Interviewer: The target is a ParB-like nuclease family protein from Clostridia.

Target sequence: MRQRYYFATDNGMLIWDVDSMLKAIENNPKDFELRLVDTDVLLRENQDAAVNETYAMETNLEKPCVLAEVGKDHYLLLDGNHRLRKAVREKLSCIICYCLKEEQHQKYIEHYRPKEYERVMAGY

Starting minibinder: QFKFGANIPPDNKEEEYKLFIKALKSSLKRYKKEMGDKISDEEVQRKYERTKEWFLEKMKEEN

Predicted complex (target, then binder):
Amino acid sequence: MRQRYYFATDNGMLIWDVDSMLKAIENNPKDFELRLVDTDVLLRENQDAAVNETYAMETNLEKPCVLAEVGKDHYLLLDGNHRLRKAVREKLSCIICYCLKEEQHQKYIEHYRPKEYERVMAGY
Amino acid sequence: QFKFGANIPPDNKEEEYKLFIKALKSSLKRYKKEMGDKISDEEVQRKYERTKEWFLEKMKEEN
Repeated sequence: MRQRYYFATDNGMLIWDVDSMLKAIENNPKDFELRLVDTDVLLRENQDAAVNETYAMETNLEKPCVLAEVGKDHYLLLDGNHRLRKAVREKLSCIICYCLKEEQHQKYIEHYRPKEYERVMAGY
Repeated sequence: QFKFGANIPPDNKEEEYKLFIKALKSSLKRYKKEMGDKISDEEVQRKYERTKEWFLEKMKEEN
């Protein structure tokens, strides 16, 4: 099966195909913005992952996480929850991320419908 | 507003559902704790059931 990101609000649910997104970044990394992002910013929206602490400490923090921009300064952490946990444990203030604009990450939403996206994201 | 997000690298469809449900329950437990008296247990249960229904609907769309 493929790695997926599931996101739900009171207004519906969206699913991203993370594996296809990671392949796109690997094939053309210069098409995507690479940025150092504060761990505090990431934790506000992405604190719910149940992570294996032993596995998290084995992750490679040099591998960039992947963020989906859903509003000004609001991001979903599509890939890298274990890396975020390691960064917090090691008291790092920021981590390296690919930041995908809405038009970039929407391509990887399964059965993408613009009005459904707008409804789910209405709080941003 | 309730927000739930999870990255799930499943080995199979049965495991995907179980991991999704586990993550959803954990997220709602945290939401209830954060909201306290502002949200009832019945409201939490409705959010759980509704989100589970959406997951099942999305899985049917793959067919």

Designer: All structures and effects here come from comparing computer predictions, not from measurement.

Interviewer: The first trial combines p.Asp11Gly and p.Glu62Ser. What happens?

Designer: The binder's Asp11, in a loop, grazes target Met1. Its Glu62, in the second helix, forms a salt bridge with target Arg4 but lies near target Glu110. The predicted effect is positive, so this becomes the parent, the design that further changes build on. Gly11 still grazes Met1, while Ser62 hydrogen-bonds to Glu110. Relief of charge repulsion may help, though neither change is tested alone.

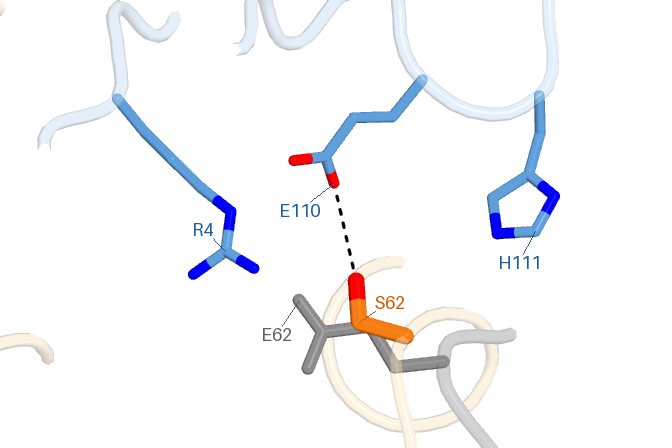
The p.Glu62Ser change, with the old side chain gray, the new one orange, and target Arg4, Glu110 and His111 blue. Dashes in these pictures mark polar contacts in a single prediction; the text goes by what most predictions agree on, which may be fewer bonds.

Interviewer: What about p.Trp54Arg, in the second helix?

Designer: Trp54 rests against target Asn11, Gly12 and Met13. The predicted effect is neutral, and the parent stays. Arginine keeps the Gly12 and Met13 contacts and hydrogen-bonds to the backbone of target Thr9 and Asp10, perhaps compensating for the lost ring.

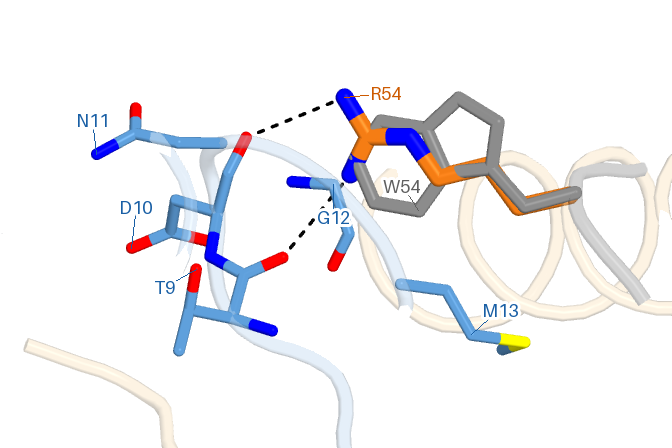
The p.Trp54Arg change beside target Thr9 through Met13.

Interviewer: And p.Arg50Val with p.Phe55Ser, in the same helix?

Designer: Arg50 forms a salt bridge with target Asp10, and Phe55 lies against target Tyr6 and Met13. The pair is computed to be unfavorable and is dropped. Val50 makes no lasting contact, and Ser55 touches only Met13. Losing either the charge pair or the aromatic packing could be responsible.

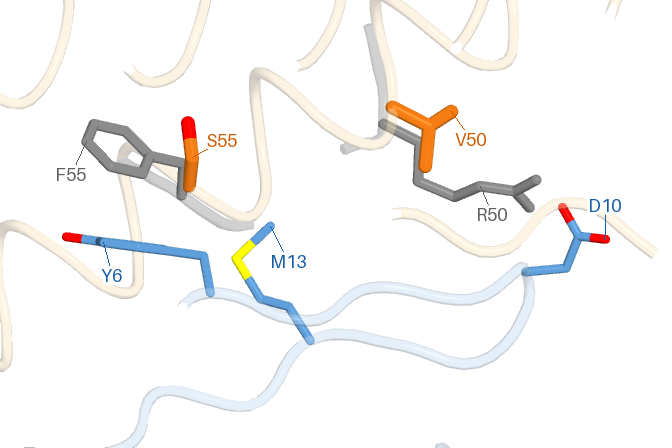
The p.Phe55Ser and p.Arg50Val changes with target Tyr6, Asp10 and Met13.

Interviewer: What does p.Glu61Asp do?

Designer: Glu61, near the end of that helix, hydrogen-bonds through its backbone to target His111. The shorter acid is predicted to be tolerated, without displacing the parent. Asp61 keeps the bond and settles against His111. A backbone contact probably depends little on side-chain length.

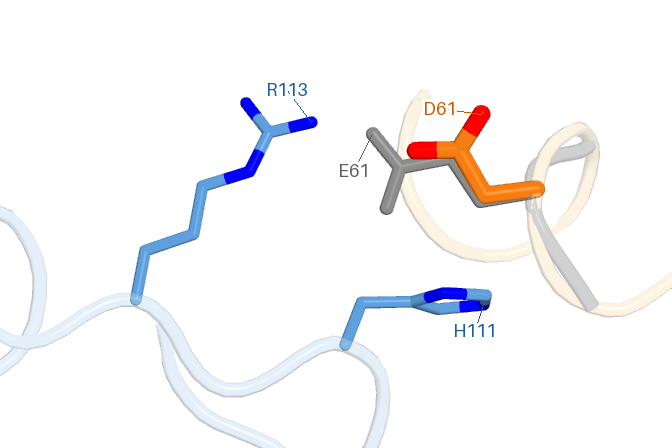
The p.Glu61Asp change near target His111 and Arg113.

Interviewer: Suppose that charge is reversed by p.Glu61Lys, together with p.Asn12Gly?

Designer: Glu61 has that same backbone bond, and the binder's loop residue Asn12 only brushes target Met1. Predicted binding is essentially unchanged, so neither is kept. Gly12 remains peripheral, and Lys61 holds the bond despite sitting near the positive target Arg113, suggesting that charge matters little here.

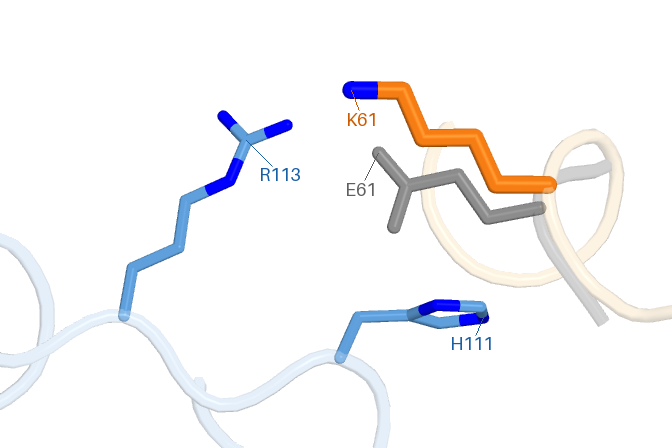
The p.Glu61Lys change near target His111 and Arg113.

Interviewer: How does p.Asn7Ser fare, in the binder's strand?

Designer: Asn7 lies against target Gln3 and hydrogen-bonds to both it and the backbone of target Leu78. The computed effect is neutral, and Asn7 stays. Serine retains only the bond to Gln3, so the other contacts seem dispensable in this parent.

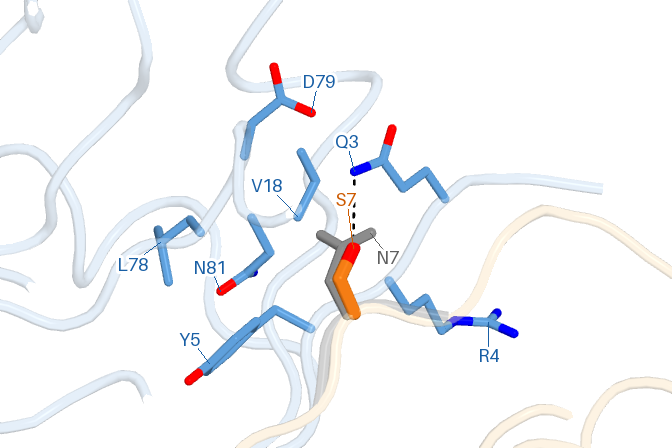
The p.Asn7Ser change among target residues including Gln3, Leu78 and Asn81.

Interviewer: What comes of p.Phe4Tyr with p.Phe20Leu?

Designer: Phe4, in the strand, touches target Ala8 and pairs with its backbone. Phe20, in the first helix, meets target Tyr6 and Met13. This trial is predicted to diminish binding sharply and is discarded. Tyr4 keeps the Ala8 contacts, whereas Leu20 no longer reaches Met13. Poorer hydrophobic packing is a plausible cause, but the added hydroxyl could also contribute.

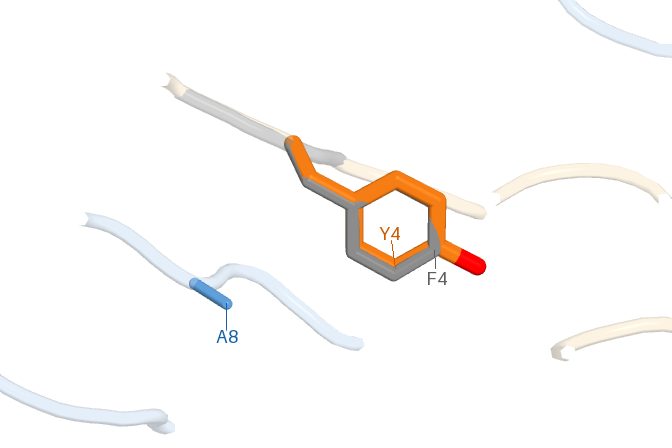
The p.Phe4Tyr change beside target Ala8.

Interviewer: And p.Ile8Thr with p.Glu16His?

Designer: Ile8, in the strand, pairs with the backbone of target Arg4 and leans on target Tyr6. Glu16, in the first helix, forms a salt bridge with Arg4. Together the changes are predicted to be tolerated, and the parent stands. Thr8 preserves its contacts and adds a bond to the Arg4 backbone. His16 touches target Met1, Arg4 and Tyr6 and hydrogen-bonds to the tyrosine, which may offset the lost bridge.

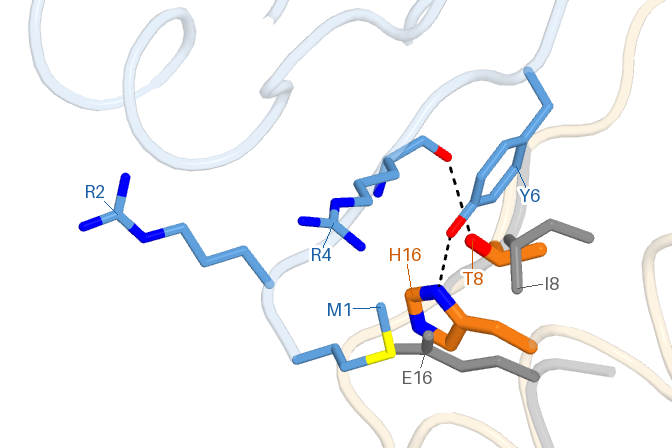
The p.Ile8Thr and p.Glu16His changes with target Met1, Arg2, Arg4 and Tyr6.

Interviewer: What about p.Ile8Gln alone?

Designer: Ile8 again starts against target Arg4 and Tyr6. The predicted effect is negative, so isoleucine remains. Glutamine keeps both contacts, which leaves the loss unexplained. Possibly the strand prefers a beta-branched residue such as isoleucine or threonine, since branching near the backbone favors an extended chain.

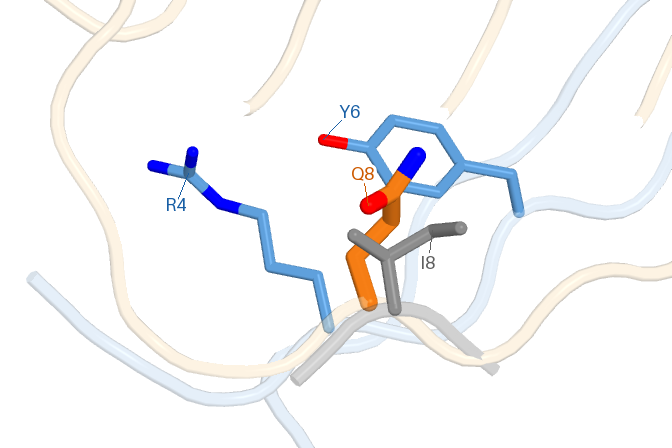
The p.Ile8Gln change beside target Arg4 and Tyr6.

Interviewer: How do p.Pro9Arg and p.Met59Lys turn out?

Designer: Pro9, in the loop after the strand, skims target Gln3, and Met59, in the second helix, rests on target Tyr6. The combination is predicted to boost binding and becomes the parent. Arg9 lies along Gln3, hydrogen-bonds to it and forms a salt bridge with target Asp19. Lys59 bonds to Tyr6, though it sits near the positive target Arg4. The new charge pair is a likely contributor, but the two changes cannot be separated.

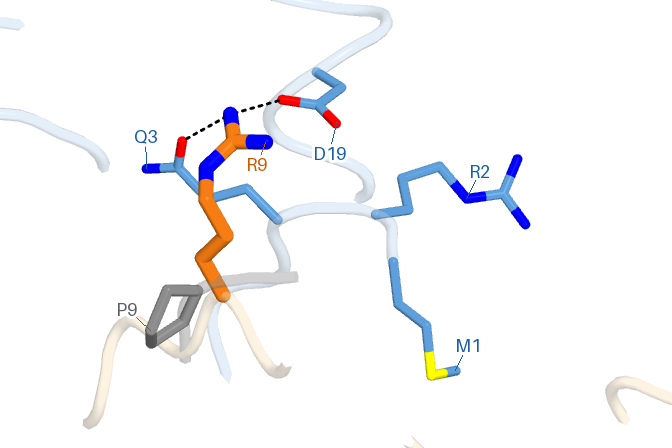
The p.Pro9Arg change with target Met1, Arg2, Gln3 and Asp19.

Interviewer: What happens with p.Phe4Leu and p.Glu16Ala?

Designer: Phe4 sits on target Ala8, while Glu16 bridges to target Arg4 and hydrogen-bonds to target Tyr6. The pair is computed to be neutral and is not carried forward. Leu4 keeps the backbone pairing and touches Tyr6, and Ala16 has no persistent partner. Either the glutamate contributes little or leucine makes up for it.

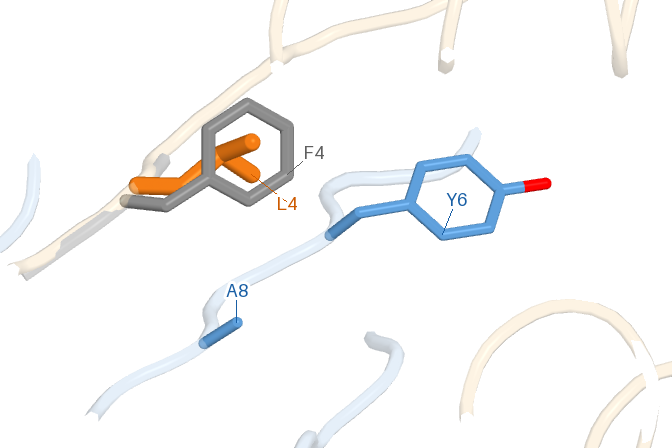
The p.Phe4Leu change beside target Tyr6 and Ala8.

Interviewer: And p.Gly5Lys, in the strand?

Designer: Gly5 makes only glancing contact with target Tyr5, Tyr6 and Phe7. Lysine is predicted to be advantageous, giving a new parent. It nestles against target Phe7, Glu45, Ala49 and Leu76, forms salt bridges with target Glu45 and Asp48, and bonds to the Glu45 backbone. Its own backbone pairs with target Ala50. It appears to fill unused space, with its hydrocarbon stem on nonpolar groups and its charged tip beside the acids.

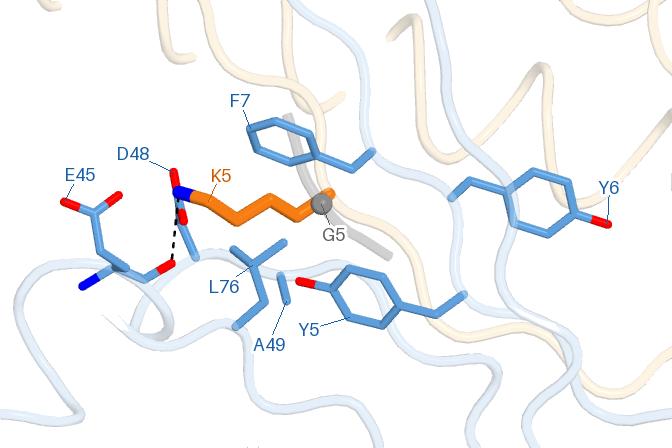
The p.Gly5Lys change among target residues including Phe7, Glu45, Asp48, Ala49 and Leu76.

Interviewer: Further along the strand, what do p.Ala6Lys and p.Ile8Val do?

Designer: Ala6 and Ile8 both touch target Tyr6, and they pair with the backbones of target Tyr6 and Arg4, respectively. The predicted effect is strongly negative, so the parent holds. Val8 keeps its contacts, but Lys6 retains only the backbone bond, and binder Lys5 loses its packing against target Glu45 and Ala49. A long, charged residue at position 6 may disturb the fit, although this trial does not isolate it.

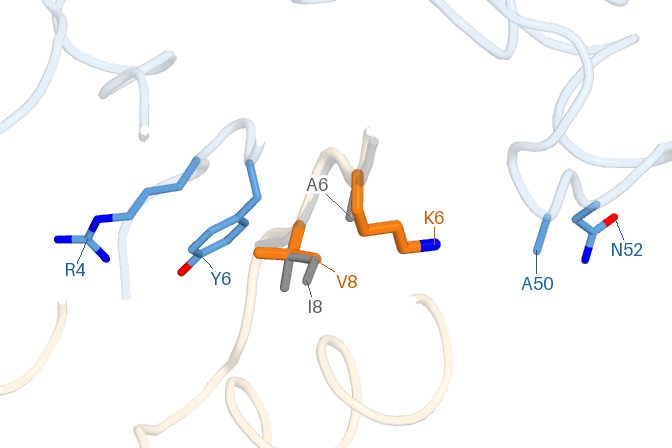
The p.Ala6Lys and p.Ile8Val changes with target Arg4, Tyr6, Ala50 and Asn52.

Interviewer: What about p.Phe2Glu with p.Phe55Arg?

Designer: Phe2, in the opening loop, has faint contact with target Ala8, Thr9 and Asp10. Phe55 covers target Tyr6 and Met13. These changes are predicted to be severely damaging and are dropped. The binder can no longer be placed reliably, so its new contacts are unknown. Putting a charge into a hydrophobic patch is a reasonable suspect, consistent with the earlier trial containing Ser55, but both trials include a second change.

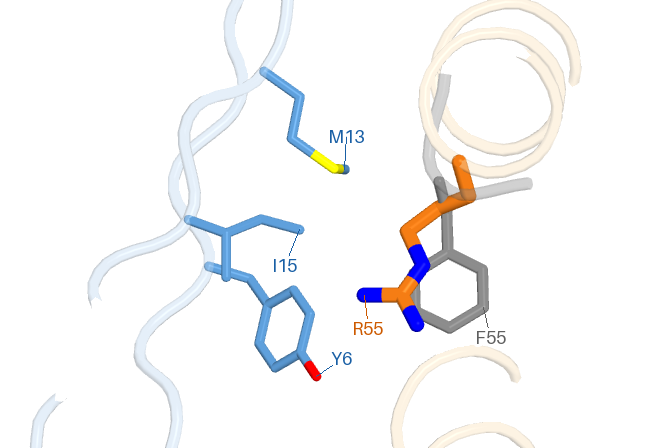
The p.Phe55Arg change, overlaid on the parent's pose, with target Tyr6, Met13 and Ile15.

Interviewer: How does p.Phe4Gly fare?

Designer: Phe4 both packs against target Ala8 and pairs with its backbone. Glycine is computed to be unfavorable and is not kept. The backbone bond survives, but the packing goes, and binder Lys3 loses target Phe7 and Glu45. Since leucine is tolerated in an earlier pair, hydrophobic bulk here may steady the strand.

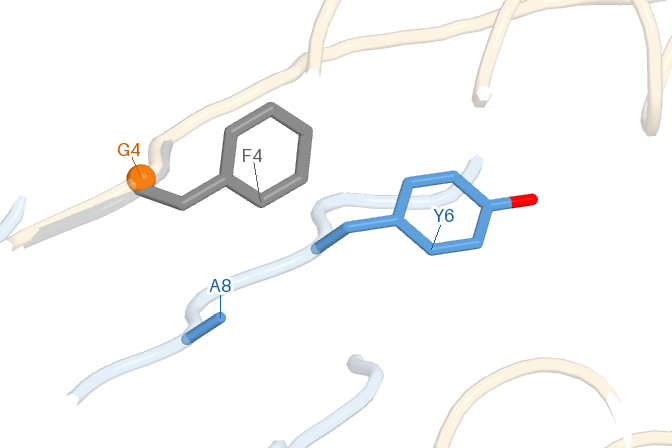
The p.Phe4Gly change beside target Tyr6 and Ala8.

Interviewer: And p.Phe2Leu with p.Ala23Leu?

Designer: Phe2 skims target Ala8 through Asp10, and Ala23, in the first helix, just reaches target Ala50. This pair is predicted to diminish binding, leaving the parent in place. Leu2 stays marginal, and Leu23 presses on target Ala50 and Asn52, while binder Lys3 and Lys5 lose contacts with target Glu45. Either change might shift the strand.

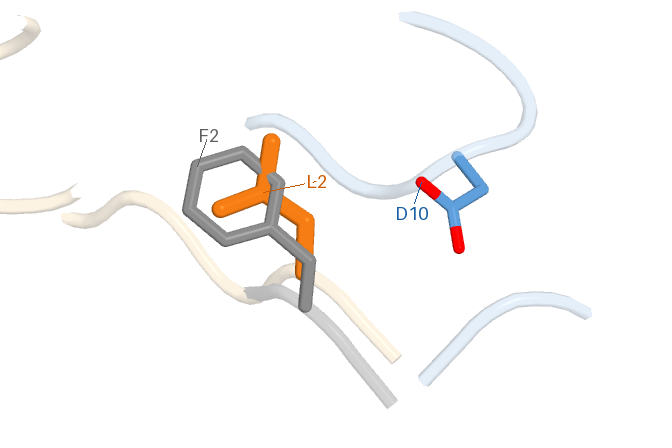
The p.Phe2Leu change near target Asp10.

Interviewer: What if p.Ile8Val comes with p.Ala6Leu?

Designer: Ala6 and Ile8 both rest on target Tyr6 from the paired strand. The predicted effect is neutral, and neither change is adopted. Both positions keep their contacts, with Leu6 adding target Ala50 and Val8 adding target Asn52. Because Val8 also accompanies Lys6 in the earlier trial, that loss points to the lysine, probably through its charge more than its bulk.

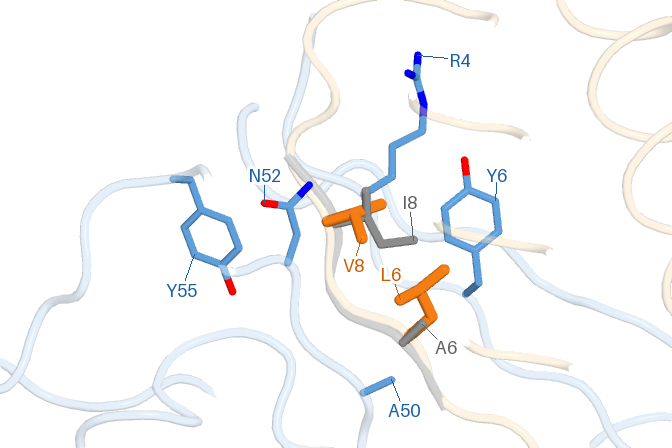
The p.Ile8Val and p.Ala6Leu changes with target Arg4, Tyr6, Ala50, Asn52 and Tyr55.

Interviewer: What does p.Trp54Phe do?

Designer: In this parent, Trp54 lies over target Asp10, Asn11 and Gly12. Phenylalanine is predicted to be tolerated, with no gain, so tryptophan stays. The smaller ring keeps those contacts and adds target Met13. Given the arginine result, this site seems to accept various large side chains.

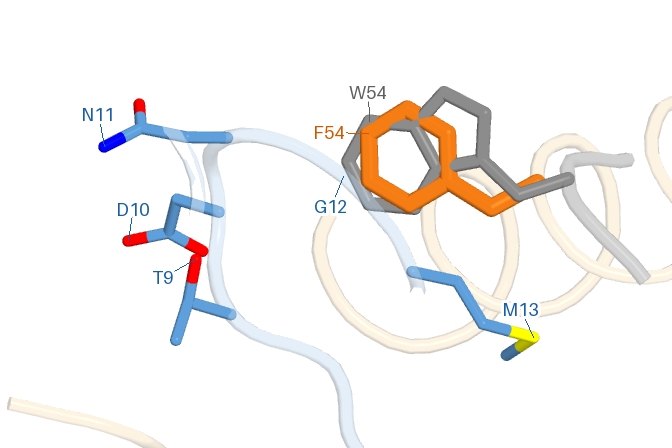
The p.Trp54Phe change beside target Thr9 through Met13.

Interviewer: Which design is best overall?

Designer: The one carrying p.Gly5Lys, p.Pro9Arg, p.Asp11Gly, p.Met59Lys and p.Glu62Ser. Their combined predicted effect is strongly positive relative to the start, and the interface is modelled with confidence.

Final sequence: QFKFKANIRPGNKEEEYKLFIKALKSSLKRYKKEMGDKISDEEVQRKYERTKEWFLEKKKESN

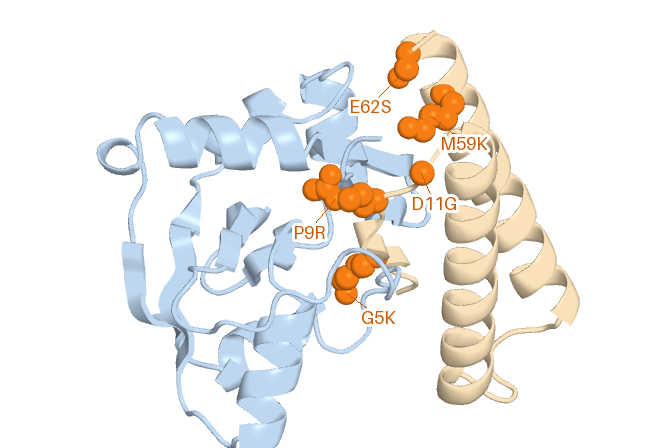
The final complex, with the target pale blue, the binder pale orange and the side chains that differ from the start as orange spheres.

Interviewer: So what does this target want from a binder?

Designer: The predictions favor a strand whose positions 4, 6 and 8 pair with the backbones of target Ala8, Tyr6 and Arg4. They lean toward hydrophobic bulk at 4, a nonpolar residue at 6 and a beta-branched one at 8. The clearest single gain is lysine at binder position 5, reaching past target Phe7 to Glu45 and Asp48.

Paired changes also support binder Arg9 near target Asp19, a small neutral residue at 62 near target Glu110, and binder Phe20 and Phe55 over target Tyr6 and Met13. Binder positions 54 and 61 look more permissive.

The predictions argue against glycine at 4, lysine at 6 and glutamine at 8 and, less certainly, against giving up the aromatic rings at 20 and 55. Positive charge appears most useful where a target acid can meet it.